# Mutating an antibody Fv against a DUF5063 protein

The target was a DUF5063 domain-containing protein from Actinomycetes: MSEDLTEFTAEIADQVESFIIAVTEVARGEAPDQAVSMLLLEVSQLLLAGGRLGAIVDVIPEERFEPDVGPDPDVDDLRERLAKLLAPIDTYTEVFDPYDPTVEPMTCRLSDDLADVVADLMHGLQHYRAGRPSEALWWWQFSYLANWGSTASAALRALQSVVAHVRLDAADSAEEFGESR

The starting binder was an antibody Fv: VH: EVQLQESGPSLVKPSQTLSLTCSVTGDSFIRQQWSWIRKFPGNKLEYMGYIWVDIDIYYHPSLKSRISITRDTSKNQYYLQLNSVTTEDTATYYCASNAPEVWGAGTTVTVSS VL: DIVLTQSPATLSVTPGDSVSLSCRASQSVGSTLHWYQQKSHESPRLLIKYASELESGIPSRFSGSGSGTDFTLSINSVETEDFGMYFCQQSNSDPWTFGGGTKLEIK

This is the structural model for those sequences.
């Protein structure tokens, strides 16, 4: 793998690690009032990394993807903690492919989205930590285009909408009192 | 700078559970991968498993049915629990950081009646 | 399981000699092979990662080479503090395994 891609892969790996750490820390529920804004920030940063993955040429791994070097990550506990933490806002409606006219609106859950994104990112991180950076980079690029890119984008829209509702509702209340004159 | 220290019993009876604690100082406990490795008499090393952020847990396949690795971020500690021990589990047990440049001092555990 | 065979089992040398320690894998591990040193009454320490990457703080007299199934740890001009056990370890395939070790001793 070229020196430029080696440095890029290390940057992506760091961003992947930071996202996973941040989501799992938020899921502990020790700062519930900050959860939505922290998740919005983290998903935003991840999607910037995703945009960089989408902007480079297709990655070709140096070796076959065998062997798979790790167990599948178990994100069930993470999903359940996020569902409890986000319960009032967990469920939302989304259309995942706006260019497919046959796709109907779907019920989605932020807890599922975040856990599924973490699981995808972990698969690439397992390759990276096993000393296979080109396989890791290929996986992150492929899975960005195939899955977690759209999942994280949907989660971003939902999180931003929550922040907007909260902030504009408070502003509407203030304007209501000031404008009643 | 990371420092690790194992603690726990030096003698365990067969069929009991071996429980060890690794206390971590001098680094961010949350971000690191935390491992257990053991060295048998005769200098054979075995990588037992690791934990990272509670969702990335690896166990050696031969131990999978009786091993548990957990952590407590409030205490900066992580734990090894090995059930149903036999004399073949007699070893020196090490905790170690992820990218593991840093190992604990090791604790020798003897499984004997 | 991937078996790592280290040879020789014991290597007796005089300080100042240059030595090579062998690690052979029963099937390819690519470059995901690491080398550790353990001196008497000490914990293991990482010397070389990914076959040839020298760990920070390790003297430059240590070097690693190889890929696939055949790996070598080289020590250029052995010093008295280098005596002890040397282990290779692969992290390519589950389960992750160690070699049986080479004892480097003074002669």
């Amino acid at each position: 793998m070229s020196e430029d891609l080696t440095e890029f892969t290390a940057e992506i790996a760091d961003q992947v690690e930071s996202f996973i750490i941040a989501v799992t820390e938020v899921a502990r529920g020790e700062a519930p009032d900050q959860a939505v804004s922290m998740l919005l920030l983290e998903v935003s940063q991840l999607l910037l990394a995703g945009g960089r993955l989408g902007a480079i040429v297709d990655v070709i791994p140096e070796e076959r993807f065998e062997p798979d070097v790790g167990p599948d990550p178990d994100v069930d506990d993470l999903r359940e903690r996020l569902a409890k933490l986000l319960a009032p806002i967990d469920t939302y409606t989304e259309v995942f492919d706006p260019y497919d006219p046959t796709v109907e609106p779907m019920t989605c859950r932020l807890s599922d989205d975040l856990a599924d994104v973490v699981a995808d990112l972990m698969h690439g991180l397992q390759h990276y930590r096993a000393g296979r950076p080109s396989e890791a980079l290929w996986w992150w690029q492929f899975s960005y285009l195939a899955n977690w890119g759209s999942t994280a984008s949907a989660a971003l829209r939902a999180l931003q909408s929550v922040v907007a509702h909260v902030r504009l509702d408070a502003a509407d209340s203030a304007e209501e009192f000031g404008e009643s004159r | 700078e990371v420092q690790l220290q194992e603690s726990g019993p030096s003698l365990v009876k067969p069929s009991q559970t071996l429980s060890l604690t690794c206390s971590v100082t001098g680094d961010s406990f949350i971000r690191q991968q935390w491992s257990w490795i053991r060295k048998f008499p005769g200098n054979k090393l075995e990588y037992m498993g690791y934990i990272w952020v509670d969702i990335d847990i690896y166990y050696h396949p031969s131990l999978k049915s009786r091993i548990s690795i957990t952590r407590d971020t409030s205490k900066n500690q992580y734990y090894l629990q090995l059930n149903s021990v036999t004399t073949e589990d007699t070893a020196t047990y090490y905790c170690a950081s992820n990218a593991p440049e840093v190992w604990g001092a090791g604790t020798t555990v003897t499984v004997s009646s | 399981d991937i078996v790592l065979t280290q040879s020789p089992a014991t290597l007796s040398v005089t300080p100042g000699d240059s030595v090579s320690l062998s690690c052979r894998a029963s099937q390819s591990v690519g470059s995901t092979l690491h080398w550790y040193q353990q001196k008497s009454h000490e914990s293991p320490r990482l010397l070389i990662k990914y076959a040839s990457e020298l760990e920070s703080g390790i003297p430059s007299r240590f070097s690693g080479s190889g890929s696939g199934t055949d790996f070598t740890l080289s020590i250029n001009s052995v010093e008295t503090e280098d005596f002890g056990m040397y282990f290779c370890q692969q992290s390519n395939s589950d389960p992750w395994t160690f070699g049986g070790g080479t004892k480097l001793e003074i002669k």

HC and LC mark heavy- and light-chain residues, numbered sequentially along each chain; residues without a prefix belong to the target. Every structure, and every gain, loss or lack of change described here, was computed rather than measured.

The site combined helices and loops. The helices presented nonpolar Ile20, Ile21, Met122 and Leu125 among polar residues such as Glu17, Gln126 and Arg129, while the loops contributed Val69 through Pro71, Asp74, Gly131 and Arg132. Initially, HC Trp52 lay against the helices, HC Tyr58 met Pro71, and the light chain touched Gly131. Each trial mutated the best design so far, called the parent sequence.

## Trial 1

HC Arg31 to Lys with HC Asp56 to Leu was predicted to destabilize the complex greatly. HC Arg31 had rested on Ile21, while HC Asp56, in CDR-H2, had touched Met122 and formed a salt bridge with Arg129. The variant could not be placed reliably. Lysine preserved a charge but leucine erased one, making the salt bridge a plausible, though unisolated, cause.

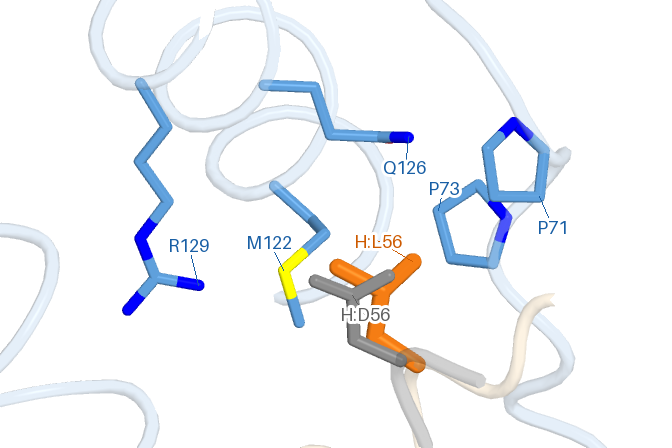
HC Asp56 to Leu near Met122, Gln126 and Arg129, with the old side chain gray, the new one orange and target residues blue. These views use one predicted model apiece and draw its polar contacts as dashes; the discussion ignores those that don't recur across predictions.

## Trial 2

LC Tyr50 to Phe with LC Trp96 to Tyr outperformed the parent sequence in silico, and both were carried forward. Without its hydroxyl, LC Phe50 lost a hydrogen bond to the Arg129 backbone but lay against Ala130 as well as Gly131. LC Thr32 gained a hydrogen bond to the Ala130 backbone, perhaps compensating. In CDR-L3, LC Trp96 had only grazed Val69, and its replacement made no lasting contact.

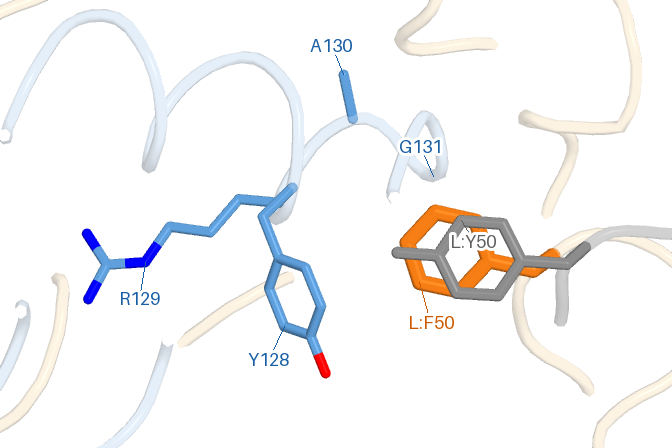
LC Tyr50 to Phe beside Arg129, Ala130 and Gly131.

## Trial 3

Combining HC Ile55 to Met, HC Tyr58 to Ile and LC Phe50 to Leu gave a far poorer prediction. HC Ile55 had hydrogen-bonded to Asp74, backbone to backbone, while HC Tyr58 had covered Pro71 and LC Phe50 had covered Ala130 and Gly131. No dependable model emerged. Flat rings often suit proline and glycine surfaces, so branched replacements may have fitted less well.

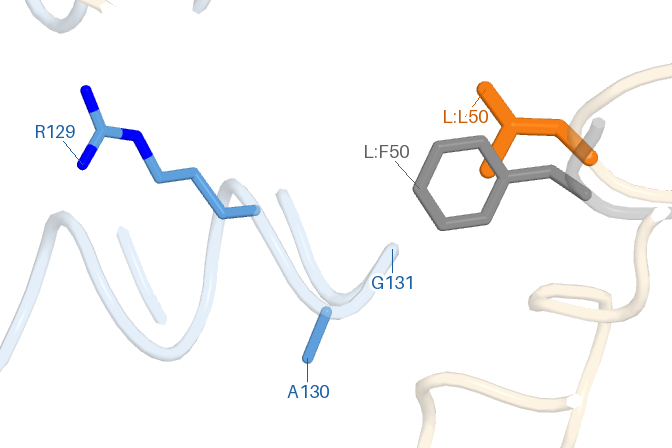
LC Phe50 to Leu near Ala130 and Gly131, with the variant overlaid on the parent's pose.

## Trial 4

HC Val53 to Leu and LC Thr32 to Phe together underperformed badly in silico. HC Val53 had brushed Ile20, Ile21 and Thr24, and LC Thr32 had hydrogen-bonded to the Ala130 backbone. A longer leucine might have crowded the helix, but with the variant's position uncertain, neither mutation could be singled out.

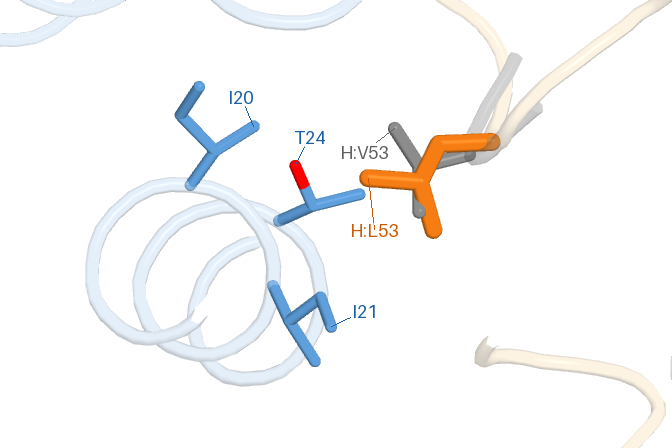
HC Val53 to Leu facing Ile20, Ile21 and Thr24.

## Trial 5

Changing HC Arg31 to Thr and LC Ser28 to Arg sharply lowered predicted stability. In this parent sequence, HC Arg31 of CDR-H1 paired with Glu17 and leaned on Ile21, whereas LC Ser28 had no consistent partner. The variant's contacts were unresolved, but short, neutral threonine could not reproduce that salt bridge, a possible source of the loss.

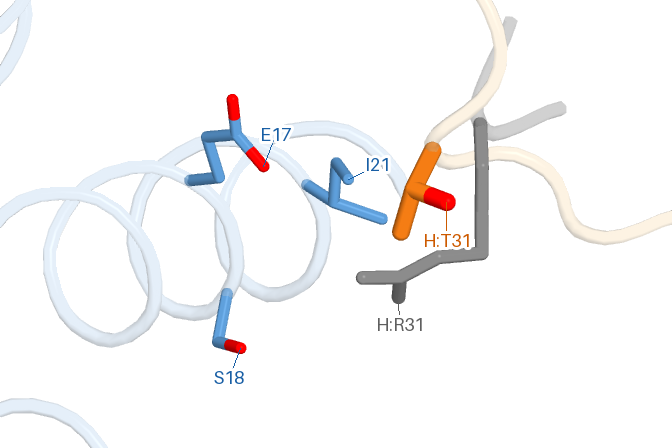
HC Arg31 to Thr beside Glu17, Ser18 and Ile21.

## Trial 6

HC Tyr50 to Trp with HC Tyr58 to Met fell far behind in silico, leaving the parent sequence from trial 2 in place. Both CDR-H2 tyrosines had faced Pro71, HC Tyr58 closely and HC Tyr50 marginally. Enlarging one ring while removing the other may have spoiled the fit around the proline, although no trustworthy structure showed this.

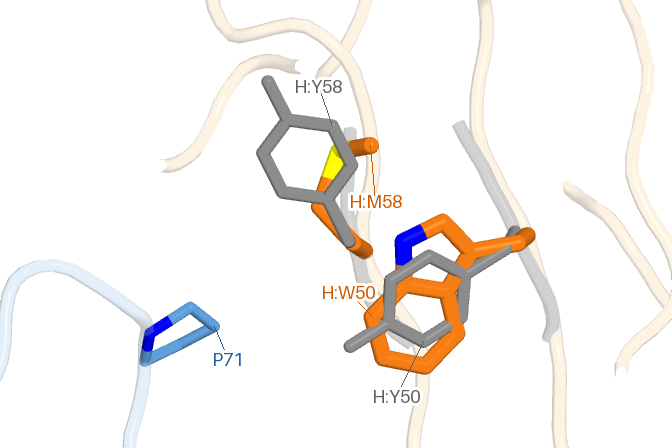
HC Tyr58 to Met and HC Tyr50 to Trp around Pro71.

## Trial 7

HC Trp52 to Phe, LC Thr32 to Phe and LC Asp94 to Tyr were jointly predicted to stabilize the complex, and all entered the parent sequence. The smaller HC Phe52 kept Met122, Leu125 and Arg129 but released Glu17, Ile20 and Ile21. LC Phe32 exchanged the Ala130 hydrogen bond for packing against Gly131 and Arg132. Where LC Asp94 had scarcely reached Val69, tyrosine spread over Val69, Gly70 and Pro71.

Elsewhere, HC Ile30 reached Ile21, the HC Arg31 backbone hydrogen-bonded to Arg129, and framework HC Thr73 lost its hydrogen bond to Arg28. Broader aromatic coverage of the target's loops plausibly outweighed the losses. LC Phe32 had also appeared in trial 4, suggesting that its companion mutations mattered.

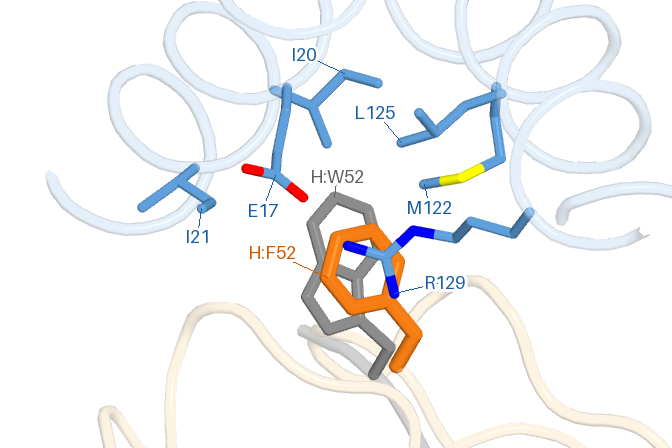
HC Trp52 to Phe among Ile21, Met122, Leu125 and Arg129.

## Trial 8

HC Ile55 to Thr, HC Asp56 to Asn and HC Ile57 to Leu brought a large predicted destabilization. HC Ile55 had bonded to the Asp74 backbone and touched Val75 and Met122; HC Asp56 had met Met122 and hydrogen-bonded to Gln126; HC Ile57 had skimmed Pro71. The variant lacked a credible binding mode. Since the replacements could in principle keep those hydrogen bonds, lost nonpolar surface, charge or loop shape may have been responsible.

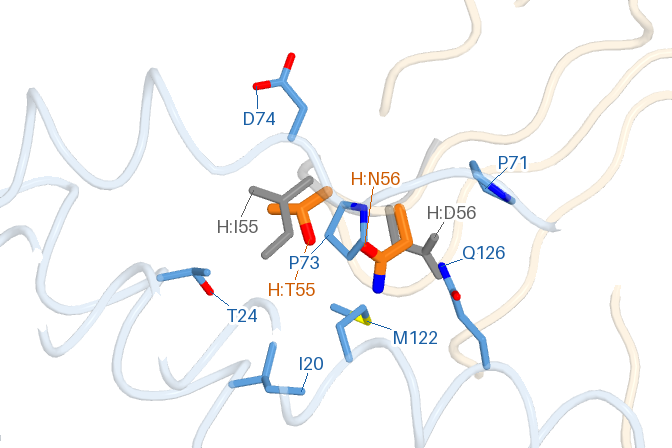
HC Ile55 to Thr and HC Asp56 to Asn near Asp74, Met122 and Gln126, overlaid on the parent's pose.

## Trial 9

With LC Ser31 to Lys and LC Phe50 to Tyr, the design outperformed the parent sequence in silico and replaced it. LC Ser31 had made no regular contact, and lysine only just reached Gly131. The restored LC Tyr50 sat against Gly131 as phenylalanine had. These small differences did not explain the gain.

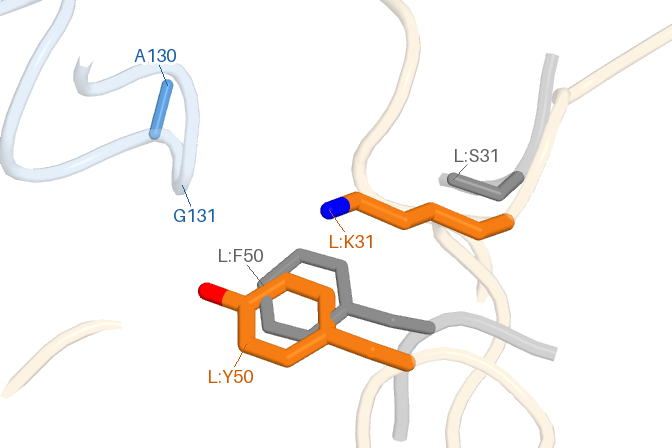
LC Phe50 to Tyr and LC Ser31 to Lys beside Ala130 and Gly131.

## Trial 10

HC Ile30 to Ala, HC Tyr50 to His and LC Phe32 to Tyr greatly underperformed in silico. HC Ala30 lost Glu25 and hardly reached Ile21, while HC His50 gave up faint contacts with Pro71 and Gln126. LC Tyr32 kept Arg132 but left Gly131, and LC Asn92 lost a hydrogen bond to Arg132. Thinner contact across both chains probably added up.

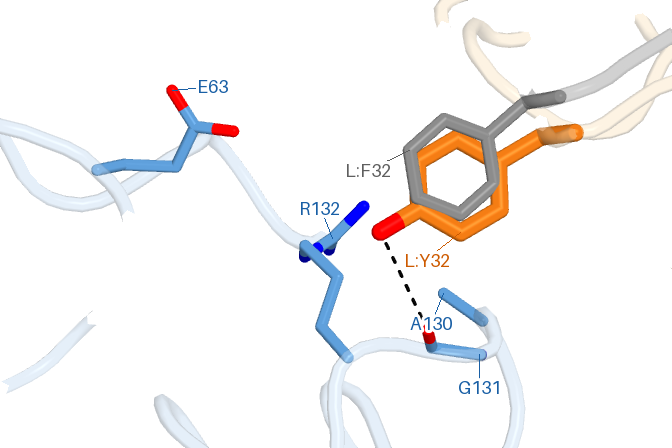
LC Phe32 to Tyr near Gly131 and Arg132.

## Trial 11

HC Arg31 to Gly, HC Tyr50 to Leu and HC Asp56 to Ile were predicted to be strongly destabilizing, and no reliable pose was found. By now HC Arg31 formed salt bridges with Asp14 and Glu17, hydrogen-bonded to Ser18 and lay along Ile21, using a side chain that glycine lacked. Isoleucine could not replace the hydrogen bond from HC Asp56 to Gln126. These losses seemed likelier causes than changing the lightly engaged HC Tyr50.

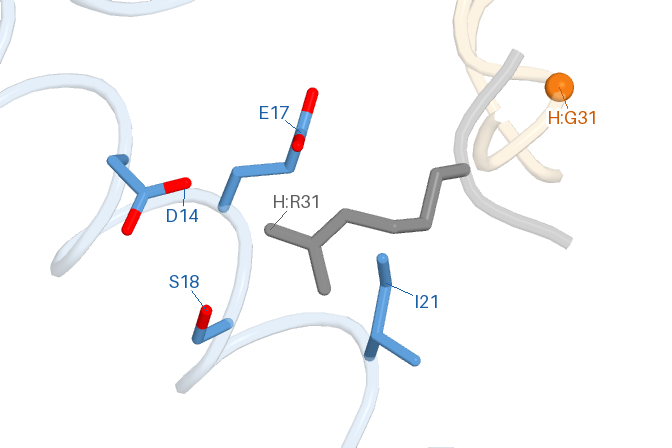
HC Arg31 to Gly near Asp14, Glu17, Ser18 and Ile21, overlaid on the parent's pose.

## Trial 12

Pairing HC Tyr50 to Met with LC Tyr50 to Phe caused a steep computed decline and left the binding geometry uncertain. HC Tyr50 had grazed Pro71 and Gln126, and LC Tyr50 had covered Gly131. Because LC Phe50 had been tolerated earlier, suspicion fell on the heavy-chain mutation, although such slight contacts offered little explanation.

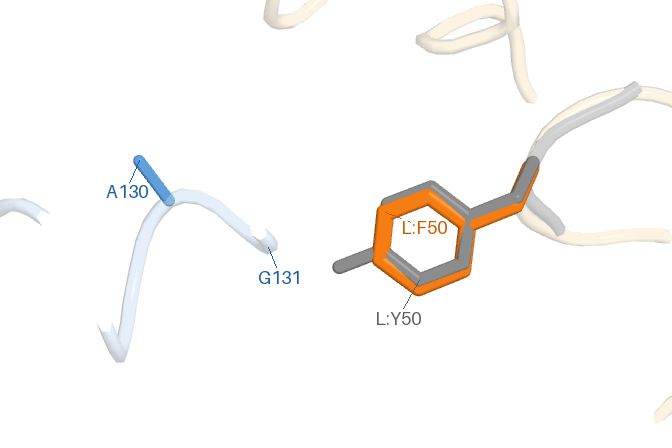
LC Tyr50 to Phe beside Ala130 and Gly131, overlaid on the parent's pose.

## Trial 13

HC Phe52 to Leu with HC Ile57 to Thr underperformed by a wide margin in silico. HC Phe52 had nestled among Ile21, Met122, Leu125 and Arg129, whereas HC Ile57 had only brushed Pro71. The new contacts could not be established. Tryptophan and phenylalanine had both occupied this helical patch, suggesting a preference for a broad ring.

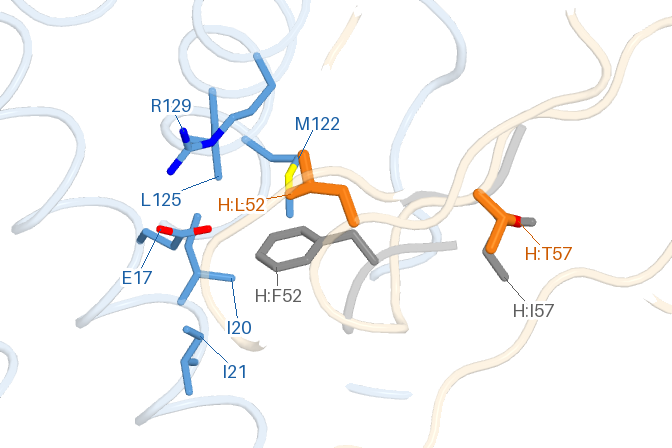
HC Phe52 to Leu and HC Ile57 to Thr, shown with Ile21, Met122, Leu125 and Arg129.

## Trial 14

For HC Tyr58 to Arg with LC Phe32 to Trp, the prediction was a much less stable complex with no well-defined arrangement. The original rings had lain against Pro71 and against Gly131 and Arg132, respectively. Flexible, charged arginine may have suited the proline poorly, or tryptophan may have been too bulky for the other loop.

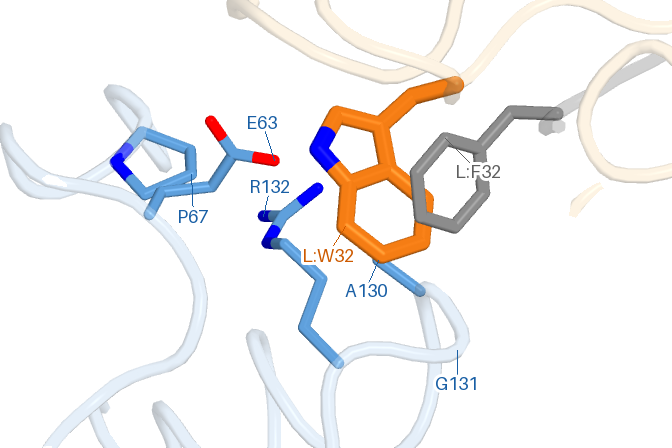
LC Phe32 to Trp near Pro67, Gly131 and Arg132.

## Trial 15

HC Ile30 to Leu and LC Phe32 to Lys fared far worse in silico. HC Leu30 preserved contact with Ile21 and Glu25, but LC Lys32 held only Gly131. LC Tyr50 also left Gly131, and LC Asn92 lost its hydrogen bond to Arg132. The losses clustered on the light chain, consistent with lysine being unwelcome beside positively charged Arg132.

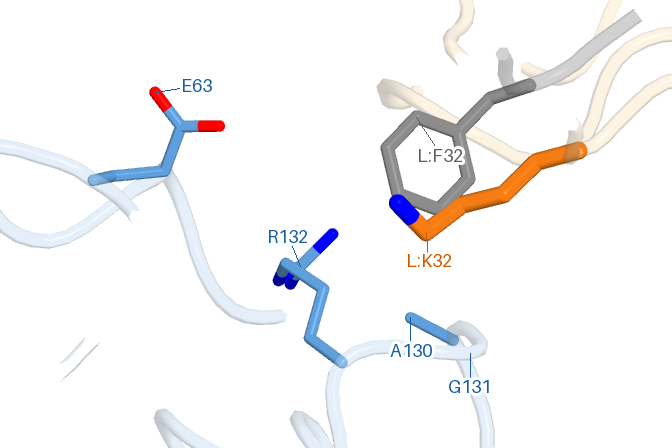
LC Phe32 to Lys beside Gly131 and Arg132.

## Trial 16

HC Arg31 to His, HC Ile55 to Gln and LC Phe32 to Gln were predicted to destabilize the complex severely, and the antibody adopted a different pose. HC His31 retained nothing of the network around Asp14 and Glu17. HC Gln55 met Pro71 instead of Asp74 and Met122, and LC Gln32 merely skimmed Tyr128 and Pro133 instead of covering Gly131 and Arg132. Changing several anchors together probably undermined the earlier arrangement.

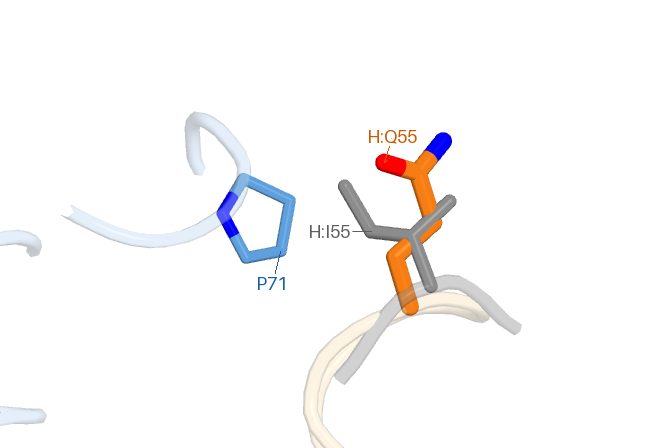
HC Ile55 to Gln near Pro71, with the parent overlaid on the variant's pose.

## The final design and the target's preferences

The best design came from trial 9 and far outperformed the start in silico: VH: EVQLQESGPSLVKPSQTLSLTCSVTGDSFIRQQWSWIRKFPGNKLEYMGYIFVDIDIYYHPSLKSRISITRDTSKNQYYLQLNSVTTEDTATYYCASNAPEVWGAGTTVTVSS VL: DIVLTQSPATLSVTPGDSVSLSCRASQSVGKFLHWYQQKSHESPRLLIKYASELESGIPSRFSGSGSGTDFTLSINSVETEDFGMYFCQQSNSYPYTFGGGTKLEIK

It carried HC Trp52 to Phe, LC Ser31 to Lys, LC Thr32 to Phe, LC Asp94 to Tyr and LC Trp96 to Tyr.

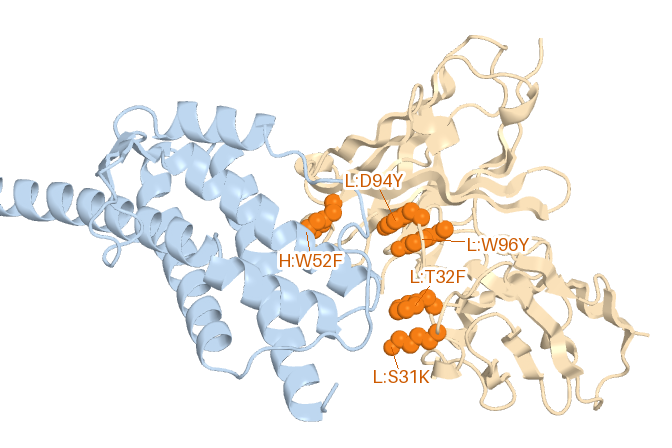
The final complex, with the target pale blue, the binder pale orange and side chains differing from the start as orange spheres.

Because mutations always came in groups, individual preferences remained inferences. On the helices, the predictions favored arginine at HC 31 for Asp14 and Glu17, a sizable aliphatic residue at HC 30 for Ile21, an aromatic ring at HC 52 for Met122 and Leu125, and aspartate at HC 56 for Gln126. HC Ile55 linked Met122 with the Asp74 backbone.

On the loops, they favored rings: HC Tyr58 on Pro71, LC Tyr94 on Val69 and Gly70, tyrosine or phenylalanine at LC 50 on Gly131, and LC Phe32 against Gly131 and Arg132, with LC Asn92 supplying a hydrogen bond. They disfavored combinations that shortened HC Arg31, neutralized HC Asp56, replaced HC Tyr50, put lysine or glutamine at LC 32, or traded interface rings for nonaromatic side chains.